User: The target is the ribosomal protein/NADH dehydrogenase domain-containing protein from Penicillium.

Target sequence: MSGKYVFTQGLKELRFLFCQTSEASAATRSFLNRAYPTMKKHNPNTPIMMREAAGTQPRVFARYALGKEKQEALSGLTDAQIEDRITQLVKQSS

Starting antibody Fv, numbered sequentially along each chain: VH: QVQLVQSGAEVKKPGSSVKVSCKASGGYLNFYEISWVRQAPGQGLEWMGRIIVILDTANYAQKFQGRVTITADKSTSTAYMELSSLRSEDTAVYYCARGRTKEMYPGPGIGLDVWGQGTAVTVSS VL: DIQMTQSPSSLSASVGDRVTITCRASQSVSSYLSWYQQKPGKAPKLLIYAASSLQSGVPSRFSGSGSGTDFTLTITSLQPEDFATYYCQQSYSSVYTFGQGTKVEIK

A model of the two together, with the target as the first chain:
């Protein structure tokens, strides 16, 4: 019903860490490639950063109000599983 | 290591169009911006425009607005620049160059760190 | 568009000299300023980004400073391979602009 990837007001920043070429980051790259345009369109004022580092394992960081931060490993997840994890993170207020 | 490989030199007549390609190897373009920069003989560098590939969003220098179209094909990691209504003063070497923006959003860039080899375009009557 | 003005347009220097090149923006570009080196027949090469950050693989004799409207590129001990044309470039706005270039020649 509500637009896909509509972030809670409490979410202040998303940051993705991944490798441009590794197999371990392939599902993360696949998810970002298809979902990032919609995430940004629906949340134009919320920073969504992508950080590449050679050989790094994929992770996501969510920063909320009052300096609270959560992070989750994305290694070993499929594209669909990554979507489920991101959906949960962006709907939380802390 | 990402390399940007551009299409070959072209000779064009005034009034025609040119389309230059820029293919990445050794990496994706999807998470970067691609700028097009030209240099007329004996002259300095002139920025024409850029595309933020993952958003398919382009911005152009005012001088080229209406004559330049910058596109990208994510599946082939190739960017294109098409310049129409060519004149002799469009004779230049055309470069593609990769950079990052702060947020993959039309905003501040962080420098053009990988450059193609350049494509010479000659416009003569 | 934001105008970028470099000074000087050209200079002559000897190996070992300290060289400074300035770049002035027509309005603030914060720290979104890059420096490039270009040798004849070659594509430009990024030296400095974000006003003062040294690009990987660039010798430490190159440094950048400044913010807002006034920026400086410094080469602390000029080497034979440093004879080239140098360009500044703002990337603050959605439309980037280059300075007109500074040619560094051997004396």
């Amino acid at each position: 019903m509500s637009g896909k990837y509509v972030f809670t007001q409490g979410l202040k920043e998303l940051r993705f860490l991944f490798c441009q070429t590794s197999e371990a980051s392939a599902a993360t790259r696949s998810f970002l490639n298809r979902a990032y345009p919609t995430m940004k369109k629906h949340n134009p004022n919320t920073p969504i950063m992508m950080r590449e580092a050679a050989g790094t394992q994929p992770r996501v960081f969510a920063r909320y109000a009052l300096g609270k931060e959560k992070q989750e490993a994305l290694s070993g997840l499929t594209d669909a599983q990554i979507e489920d994890r991101i959906t949960q993170l962006v709907k939380q207020s802390s | 290591q990402v390399q940007l490989v551009q299409s070959g030199a072209e000779v064009k007549k005034p009034g025609s169009s040119v389309k230059v390609s820029c293919k990445a190897s050794g990496g994706y373009l999807n998470f970067y911006e691609i700028s097009w920069v030209r240099q007329a003989p004996g002259q300095g560098l002139e920025w024409m425009g850029r595309i933020i590939v993952i958003l398919d969003t382009a911005n152009y220098a005012q001088k080229f607005q209406g004559r330049v179209t910058i596109t990208a094909d994510k599946s082939t990691s190739t960017a294109y620049m098409e310049l129409s209504s060519l004149r002799s003063e469009d004779t230049a070497v055309y470069y593609c160059a990769r950079g990052r923006t702060k947020e993959m959003y039309p905003g501040p860039g962080i420098g053009l760190d990988v450059w193609g080899q350049g494509t010479a375009v000659t416009v003569s009557s | 568009d934001i105008q970028m003005t470099q000074s000087p347009s050209s200079l002559s220097a000897s190996v070992g000299d300290r060289v400074t090149i300035t770049c002035r923006a027509s309005q603030s570009v914060s720290s979104y300023l890059s420096w490039y080196q270009q040798k004849p027949g070659k594509a430009p090469k990024l030296l400095i980004y974000a006003a003062s950050s040294l690009q990987s693989g660039v010798p430490s004799r190159f440094s950048g400073s400044g913010s807002g409207t006034d920026f400086t590129l410094t080469i602390t001990s000029l080497q034979p391979e440093d004879f080239a044309t140098y360009y500044c470039q703002q990337s603050y706005s959605s439309v980037y602009t280059f300075g007109q270039g500074t040619k560094v020649e051997i004396k």

All structures and effects on binding are computed, not measured.

Trial 1 is heavy G27L/Y28N/Y105W. Heavy Gly27 grazes target Gln20, heavy Tyr28 contacts target Gln20 and Arg29, and heavy Tyr105 rests against target Lys40. What happens?

Expert: The combination is predicted to be helpful and becomes the reference. Heavy Trp105, in CDR-H3, lies against target Met50, Arg51 and Glu52, and heavy Arg100 gains a salt bridge to that glutamate. Heavy Asn28 loses contact, and heavy Glu103 gives up its bridge to target Lys40. The larger ring may cover the target's strand better, though its effect is not isolated.

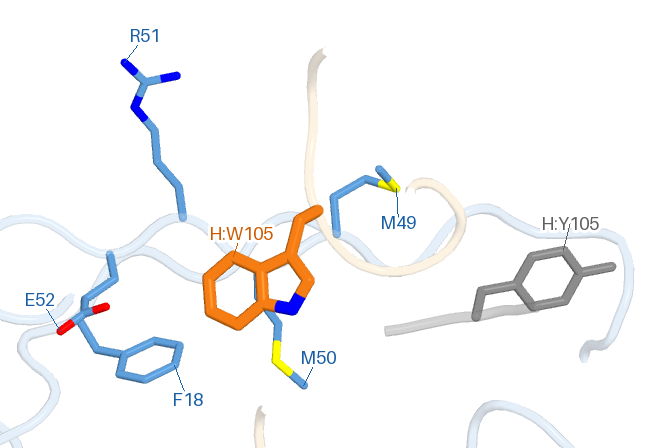
Heavy Y105W near target Met50, Arg51 and Glu52, with the old side chain overlaid in gray, the new one orange and target residues blue. Each close-up shows one of several predicted models, with close polar atoms joined by dashes; the text goes by what most predictions agree on, which may be fewer bonds.

User: Trial 2 is heavy T101S/P106E. Heavy Thr101 has no stable contact, and heavy Pro106 touches target Met49.

Expert: This comes out ahead in the prediction, and both edits join the reference. Heavy Glu106 forms salt bridges with target Arg15 and Arg51 and a backbone hydrogen bond with target Met50. These probably outweigh repulsion from nearby target Glu13. Heavy Ser101 stays out of contact.

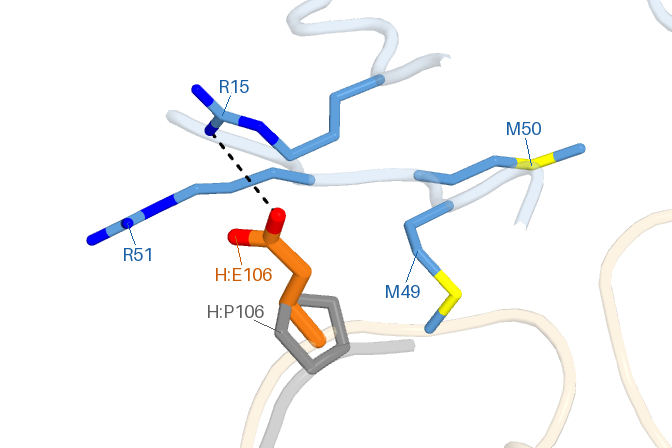
Heavy P106E beside target Arg15, Met49, Met50 and Arg51.

User: Trial 3 is heavy Y32V/L55F/R100L. Heavy Tyr32 hydrogen-bonds to target Gln20, heavy Leu55 meets target Tyr36 and Lys40, and heavy Arg100 pairs with target Glu52.

Expert: The calculation strongly disfavors it, so the reference stays. No reliable pose emerges. Valine and leucine cannot make the two polar side-chain bonds, which may be the cause.

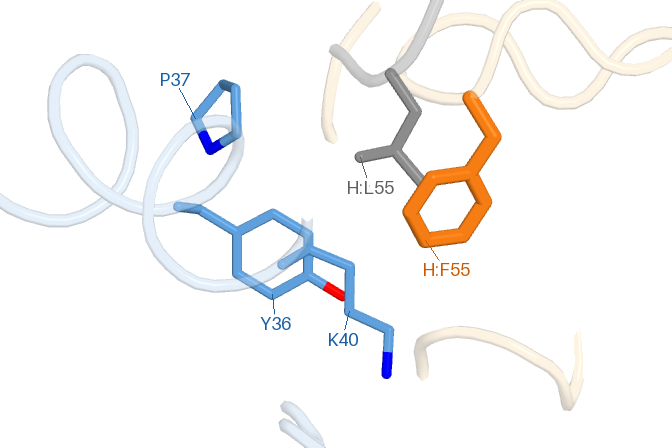
Heavy L55F near target Tyr36, Pro37 and Lys40.

User: Trial 4, heavy Y32D/R100G/E103I, changes the same partners of target Gln20 and Glu52, plus heavy Glu103, which brushes target Tyr36, Ile48 and Met49.

Expert: It falls far behind in the prediction and is dropped. Heavy Asp32 still bonds to target Gln20, but heavy Gly100 makes no salt bridge, the pose shifts, and heavy Met104 loses its backbone bond to target Met50. The arginine may help hold the loop in place.

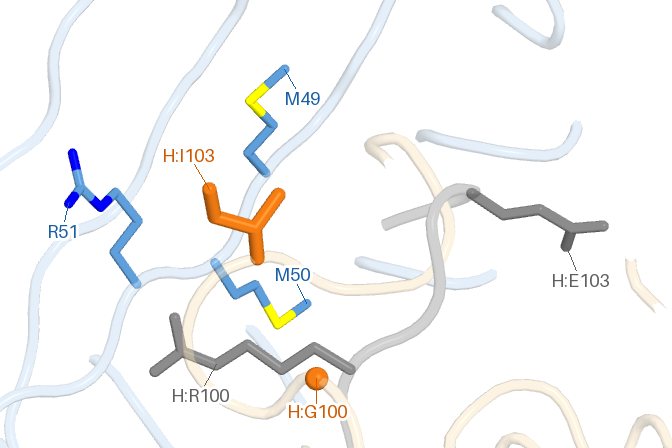
Heavy E103I/R100G overlaid near target Met49, Met50 and Arg51.

User: Trial 5 is heavy L27G/I54L/M104I. Heavy Leu27 has no stable contact, heavy Ile54 lies against target Asn33, Tyr36 and Pro37, and heavy Met104 against target Tyr36 and Met50.

Expert: The set is favored by the calculation and becomes the reference. Heavy Leu54 and Ile104 keep the same partners, including the backbone bond to target Met50, while heavy Gly27 remains free. Heavy Lys74, in the framework, gains hydrogen bonding to target Asn33, and heavy Leu55 leaves target Lys40. The reshaped hydrophobic side chains may fit better, but the contacts single out no edit.

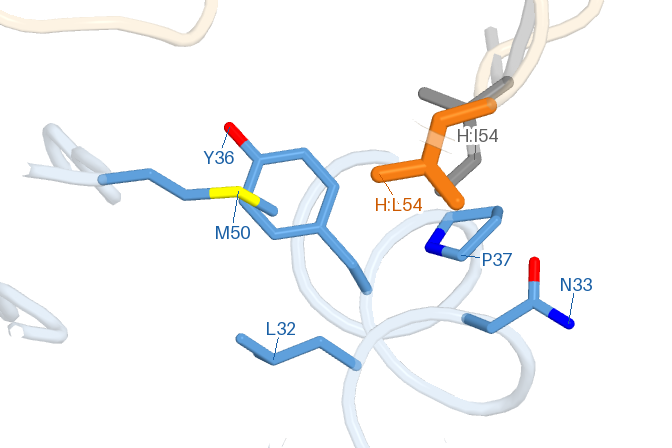
Heavy I54L against target Asn33, Tyr36 and Pro37.

User: Trial 6 is heavy N30Q/R100K. Heavy Asn30 touches target Asn33, and heavy Arg100 bridges to target Glu52. How does it fare?

Expert: The pair is predicted to be very harmful and is not kept. Heavy Gln30 retains its contact, but heavy Lys100 has no lasting partner. The antibody shifts, and heavy Ile104 loses its backbone bond. Positive charge alone seems insufficient, perhaps because lysine lacks arginine's reach and broad hydrogen-bonding tip.

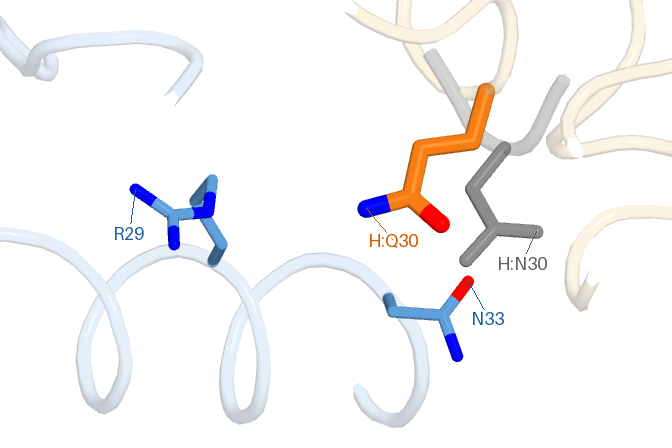
Heavy N30Q beside target Arg29 and Asn33.

User: Trial 7 is heavy N30Q/R100K/E103V, adding an edit where heavy Glu103 skims target Tyr36 and Met49.

Expert: This also lands far behind the reference in the prediction. Heavy Val103 meets target Met49 and bonds to the backbone of target Met50, but the pose moves and heavy Ile104 leaves target Tyr36. The new contacts apparently cannot make up for the other two edits.

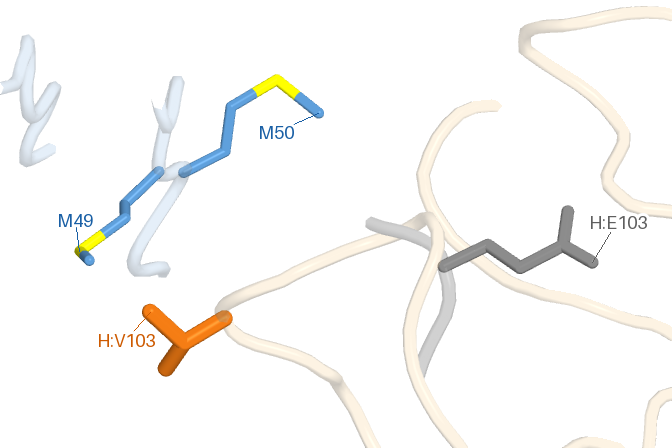
Heavy E103V overlaid near target Met49 and Met50.

User: Trial 8 is heavy F31G/L54K/E103A. Heavy Phe31 nestles among target Arg29, Leu32, Asn33 and Met50, heavy Leu54 covers target Asn33, Tyr36 and Pro37, and heavy Glu103 is peripheral.

Expert: It is strongly disfavored by the calculation and set aside, with no dependable pose. Stripping away a ring and putting a charge on a largely hydrophobic patch probably spoils the fit to the target's helical face.

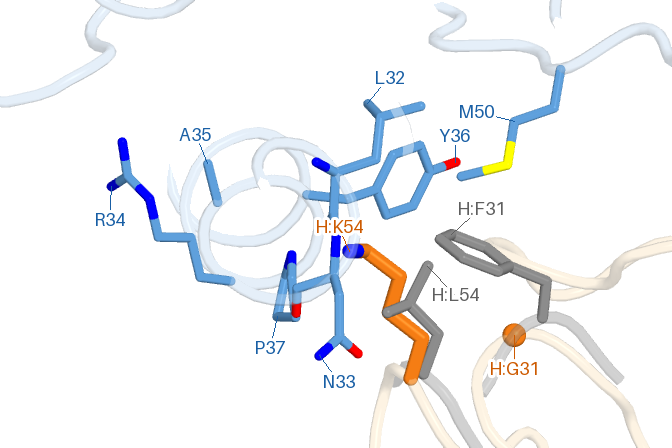
Heavy F31G/L54K laid onto the earlier pose near target Leu32, Asn33, Tyr36 and Pro37.

User: Trial 9, heavy F31V/Y32A/L54F, alters those two helix contacts and heavy Tyr32, the partner of target Gln20.

Expert: These edits are predicted to be very harmful, and the reference holds. The antibody cannot be placed reliably. Shape may matter as well as hydrophobicity, since valine fills less space than the ring and phenylalanine could crowd the leucine's site.

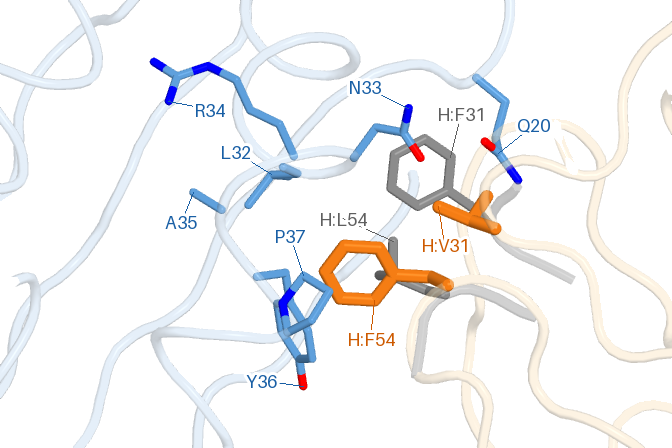
Heavy F31V/L54F laid onto the earlier pose near target Leu32, Asn33 and Tyr36.

User: Trial 10 is heavy Y32F/I104T. Heavy Tyr32 bonds to target Gln20, and heavy Ile104 sits against target Tyr36 and Met50.

Expert: The pair is predicted to be harmless, with no clear gain, so the reference is unchanged. Heavy Phe32 only grazes target Gln20, suggesting that the hydrogen bond is dispensable. Heavy Thr104, branched like isoleucine, keeps the contact with target Tyr36 and the backbone bond to target Met50, which may suffice.

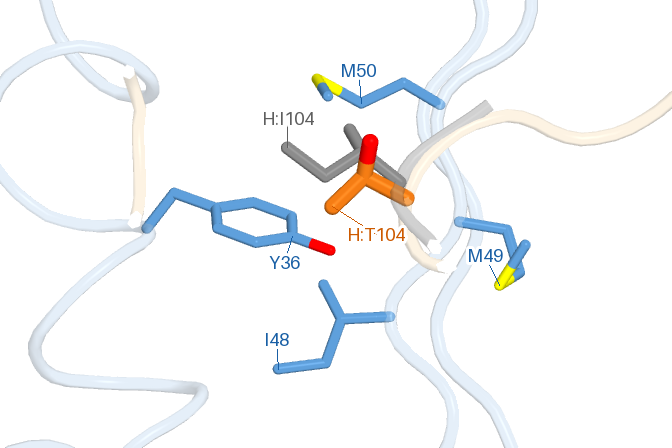
Heavy I104T beside target Tyr36 and Met50.

User: Trial 11 is heavy L55F/I104P/E106S. Heavy Leu55 touches target Tyr36, heavy Ile104 and Glu106 both bond to target Met50's backbone, and the glutamate bridges to target Arg51.

Expert: It comes out far behind in the prediction and is discarded. Without a trustworthy pose, the reason is a guess: proline has no backbone NH for strand pairing, and serine cannot form the salt bridge.

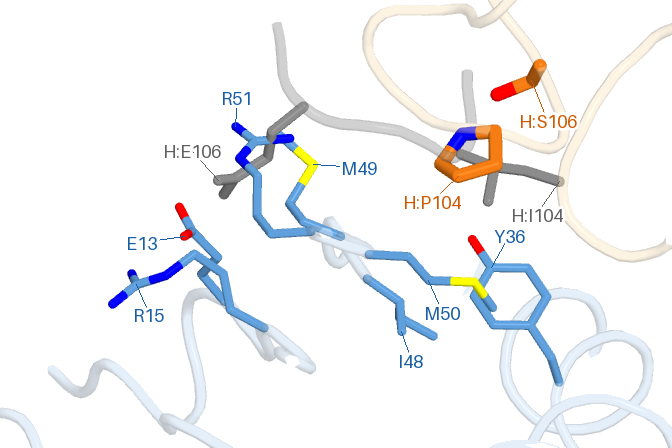
Heavy I104P/E106S near target Tyr36, Met50 and Arg51.

User: Trial 12, heavy L54I/I104M/W105Y, restores three starting residues. Heavy Leu54 and Ile104 share target Tyr36, while heavy Trp105 spans target Phe18, Gln20, Met50, Arg51 and Glu52.

Expert: The calculation heavily disfavors this against the reference. Heavy Ile54 and Met104 keep their positions' partners, but heavy Tyr105 only rests on target Met50 and hydrogen-bonds to target Gln20. Reduced ring coverage likely contributes, as may undoing two edits from trial 5.

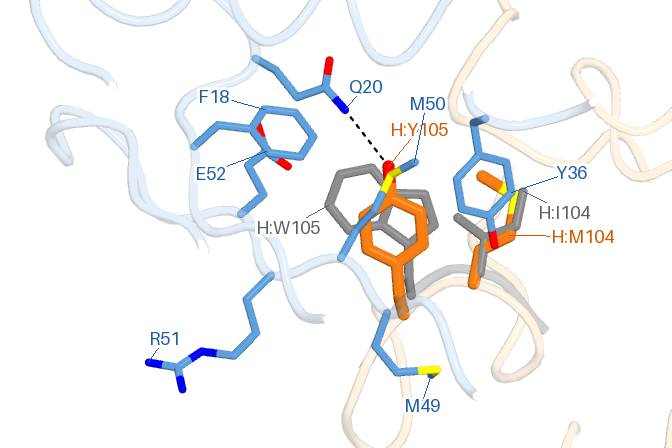
Heavy I104M/W105Y near target Phe18, Gln20, Tyr36 and Met50.

User: Trial 13 is light V29I/Y92D. Neither light Val29 nor light Tyr92 has a lasting target contact.

Expert: It comes out about level in the prediction, and the reference stays. Neither new residue engages the target, which probably explains why, although heavy Ile104 loses its packing against target Met50.

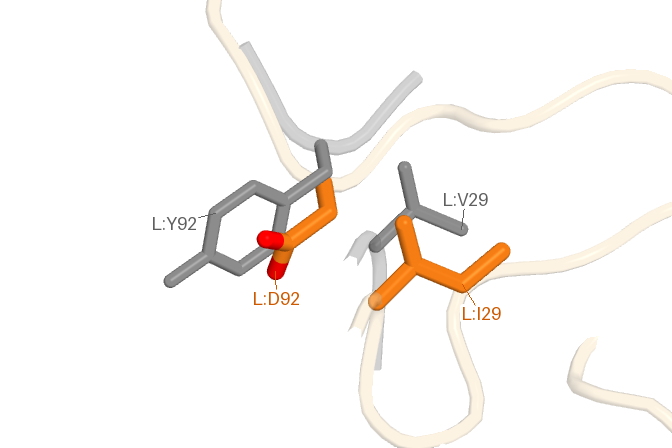
Light V29I/Y92D, with no target residue close enough to draw.

User: Trial 14 is heavy Y32T/R100H/E106W, replacing partners of target Gln20, Glu52 and Arg51, respectively.

Expert: This is predicted to be harmful and is not adopted. Heavy Thr32 loses contact, and heavy His100 bonds to target Gln20. Heavy Trp106 preserves the backbone bond and leans on target Arg51. Losing both salt bridges is the likely cost.

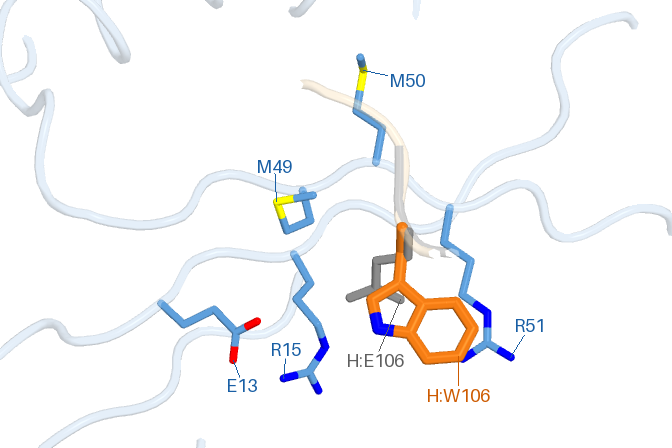
Heavy E106W near target Arg15, Met50 and Arg51.

User: Trial 15 is heavy N30Q/I104F/W105F. Heavy Asn30 meets target Asn33, heavy Ile104 meets target Tyr36 and Met50, and heavy Trp105 covers the patch around target Phe18.

Expert: The variant trails the reference by a wide margin in the prediction. Heavy Phe104 makes only glancing contact, and heavy Phe105 takes its place on target Tyr36 and Met50. The shifted pose loses heavy Arg100's salt bridge and heavy Glu106's backbone bond. A ring at heavy position 104 may push the loop out of register.

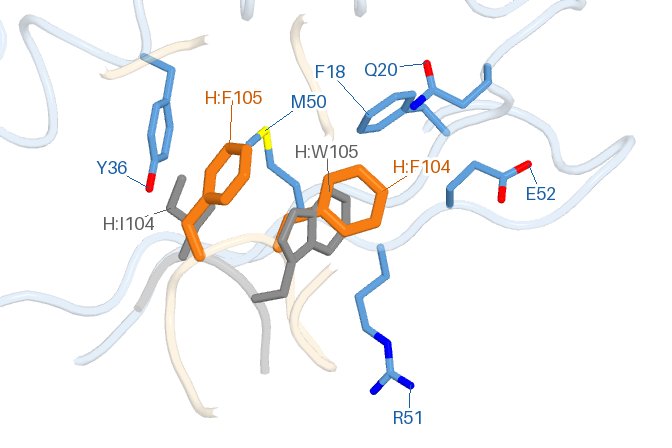
Heavy I104F/W105F overlaid near target Phe18, Tyr36 and Met50.

User: Trial 16 is heavy Y32S/E103R/I104L. The old residues respectively bond to target Gln20, brush target Met49, and pair with target Met50's backbone.

Expert: It is strongly disfavored by the calculation and dropped. Heavy Ser32 loses contact, and heavy Arg103 lies on target Met49. Heavy Leu104 still touches target Tyr36 and Met50 but lacks the backbone bond, hinting that hydrophobic contact alone is insufficient.

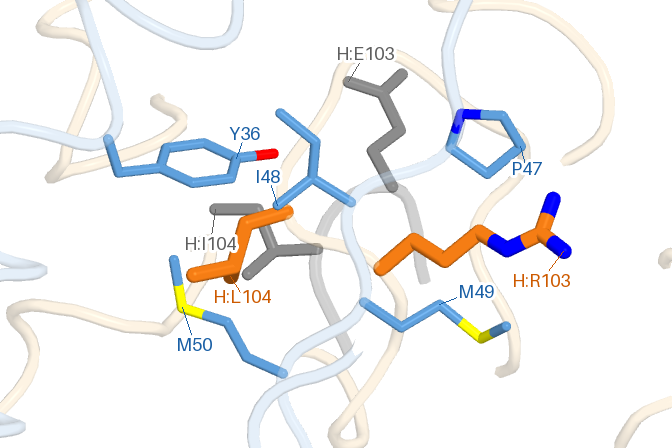
Heavy E103R/I104L beside target Tyr36, Met49 and Met50.

User: Trial 17 is heavy L54F/L55P/R100K. Both leucines touch target Tyr36, and the arginine pairs with target Glu52.

Expert: The set is predicted to be very harmful, leaving the reference in place. No credible pose results. Extra bulk and a proline may distort CDR-H2, and the lysine may again miss the salt bridge.

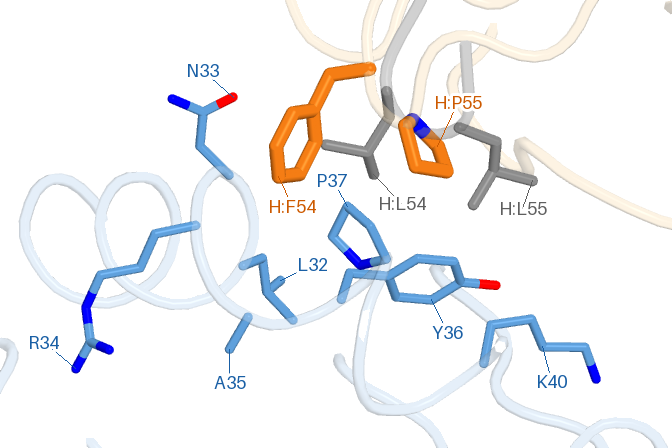
Heavy L54F/L55P laid onto the earlier pose near target Asn33, Tyr36 and Pro37.

User: Trial 18 is heavy W105Y/E106D. Heavy Trp105 reaches from target Phe18 to Glu52, and heavy Glu106 contacts target Met49, Met50 and Arg51.

Expert: It comes out behind in the prediction and is not kept. Heavy Asp106 retains the salt bridge and backbone bond but leaves target Met49, while heavy Tyr105 rests only on target Arg51. The smaller side chains probably cover too little of the strand.

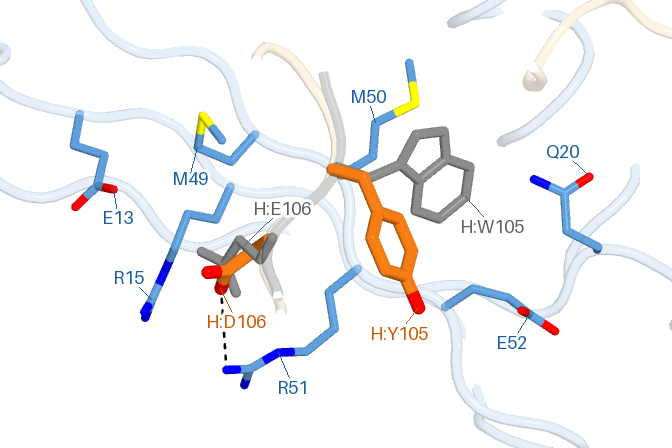
Heavy W105Y/E106D near target Met49, Met50, Arg51 and Glu52.

User: Which design is best overall, and what does this target want?

Expert: The trial 5 design is best, far ahead of the start in the prediction and with a confidently modelled interface. It carries heavy Y28N/I54L/T101S/M104I/Y105W/P106E.

Its sequence: VH: QVQLVQSGAEVKKPGSSVKVSCKASGGNLNFYEISWVRQAPGQGLEWMGRIIVLLDTANYAQKFQGRVTITADKSTSTAYMELSSLRSEDTAVYYCARGRSKEIWEGPGIGLDVWGQGTAVTVSS VL: DIQMTQSPSSLSASVGDRVTITCRASQSVSSYLSWYQQKPGKAPKLLIYAASSLQSGVPSRFSGSGSGTDFTLTITSLQPEDFATYYCQQSYSSVYTFGQGTKVEIK

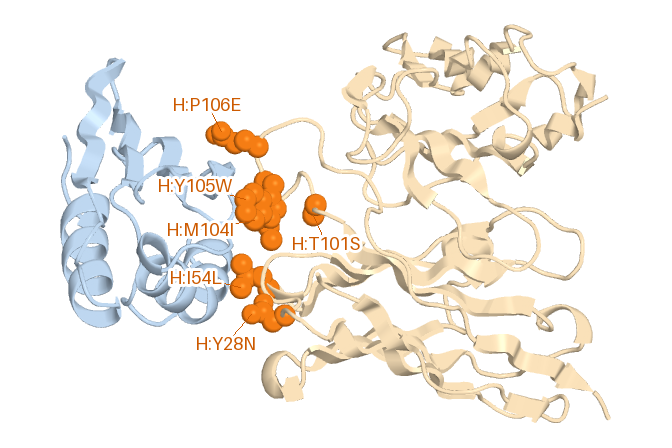
The final complex, with the target pale blue, the binder pale orange and side chains that differ from the start as orange spheres.

The predictions favor a CDR-H3 that pairs with target Met50's backbone through heavy positions 104 and 106. Isoleucine suits the first, with threonine tolerated, and glutamate suits the second, facing target Arg51. Heavy Trp105 supplies broad aromatic coverage, and heavy Arg100 bridges to target Glu52. Against the target's helical face, they favor aromatic heavy Phe31 and aliphatic heavy Leu54 and Leu55, with polar heavy Asn30 and Lys74 at target Asn33. Heavy Tyr32's hydroxyl appears optional.

Because the edits come in groups, individual effects remain inferences. The predictions argue against replacing heavy Arg100, even with lysine, shrinking the rings at heavy positions 31, 32 or 105, adding bulk or charge at heavy position 54, and placing proline or phenylalanine at heavy positions 55 or 104.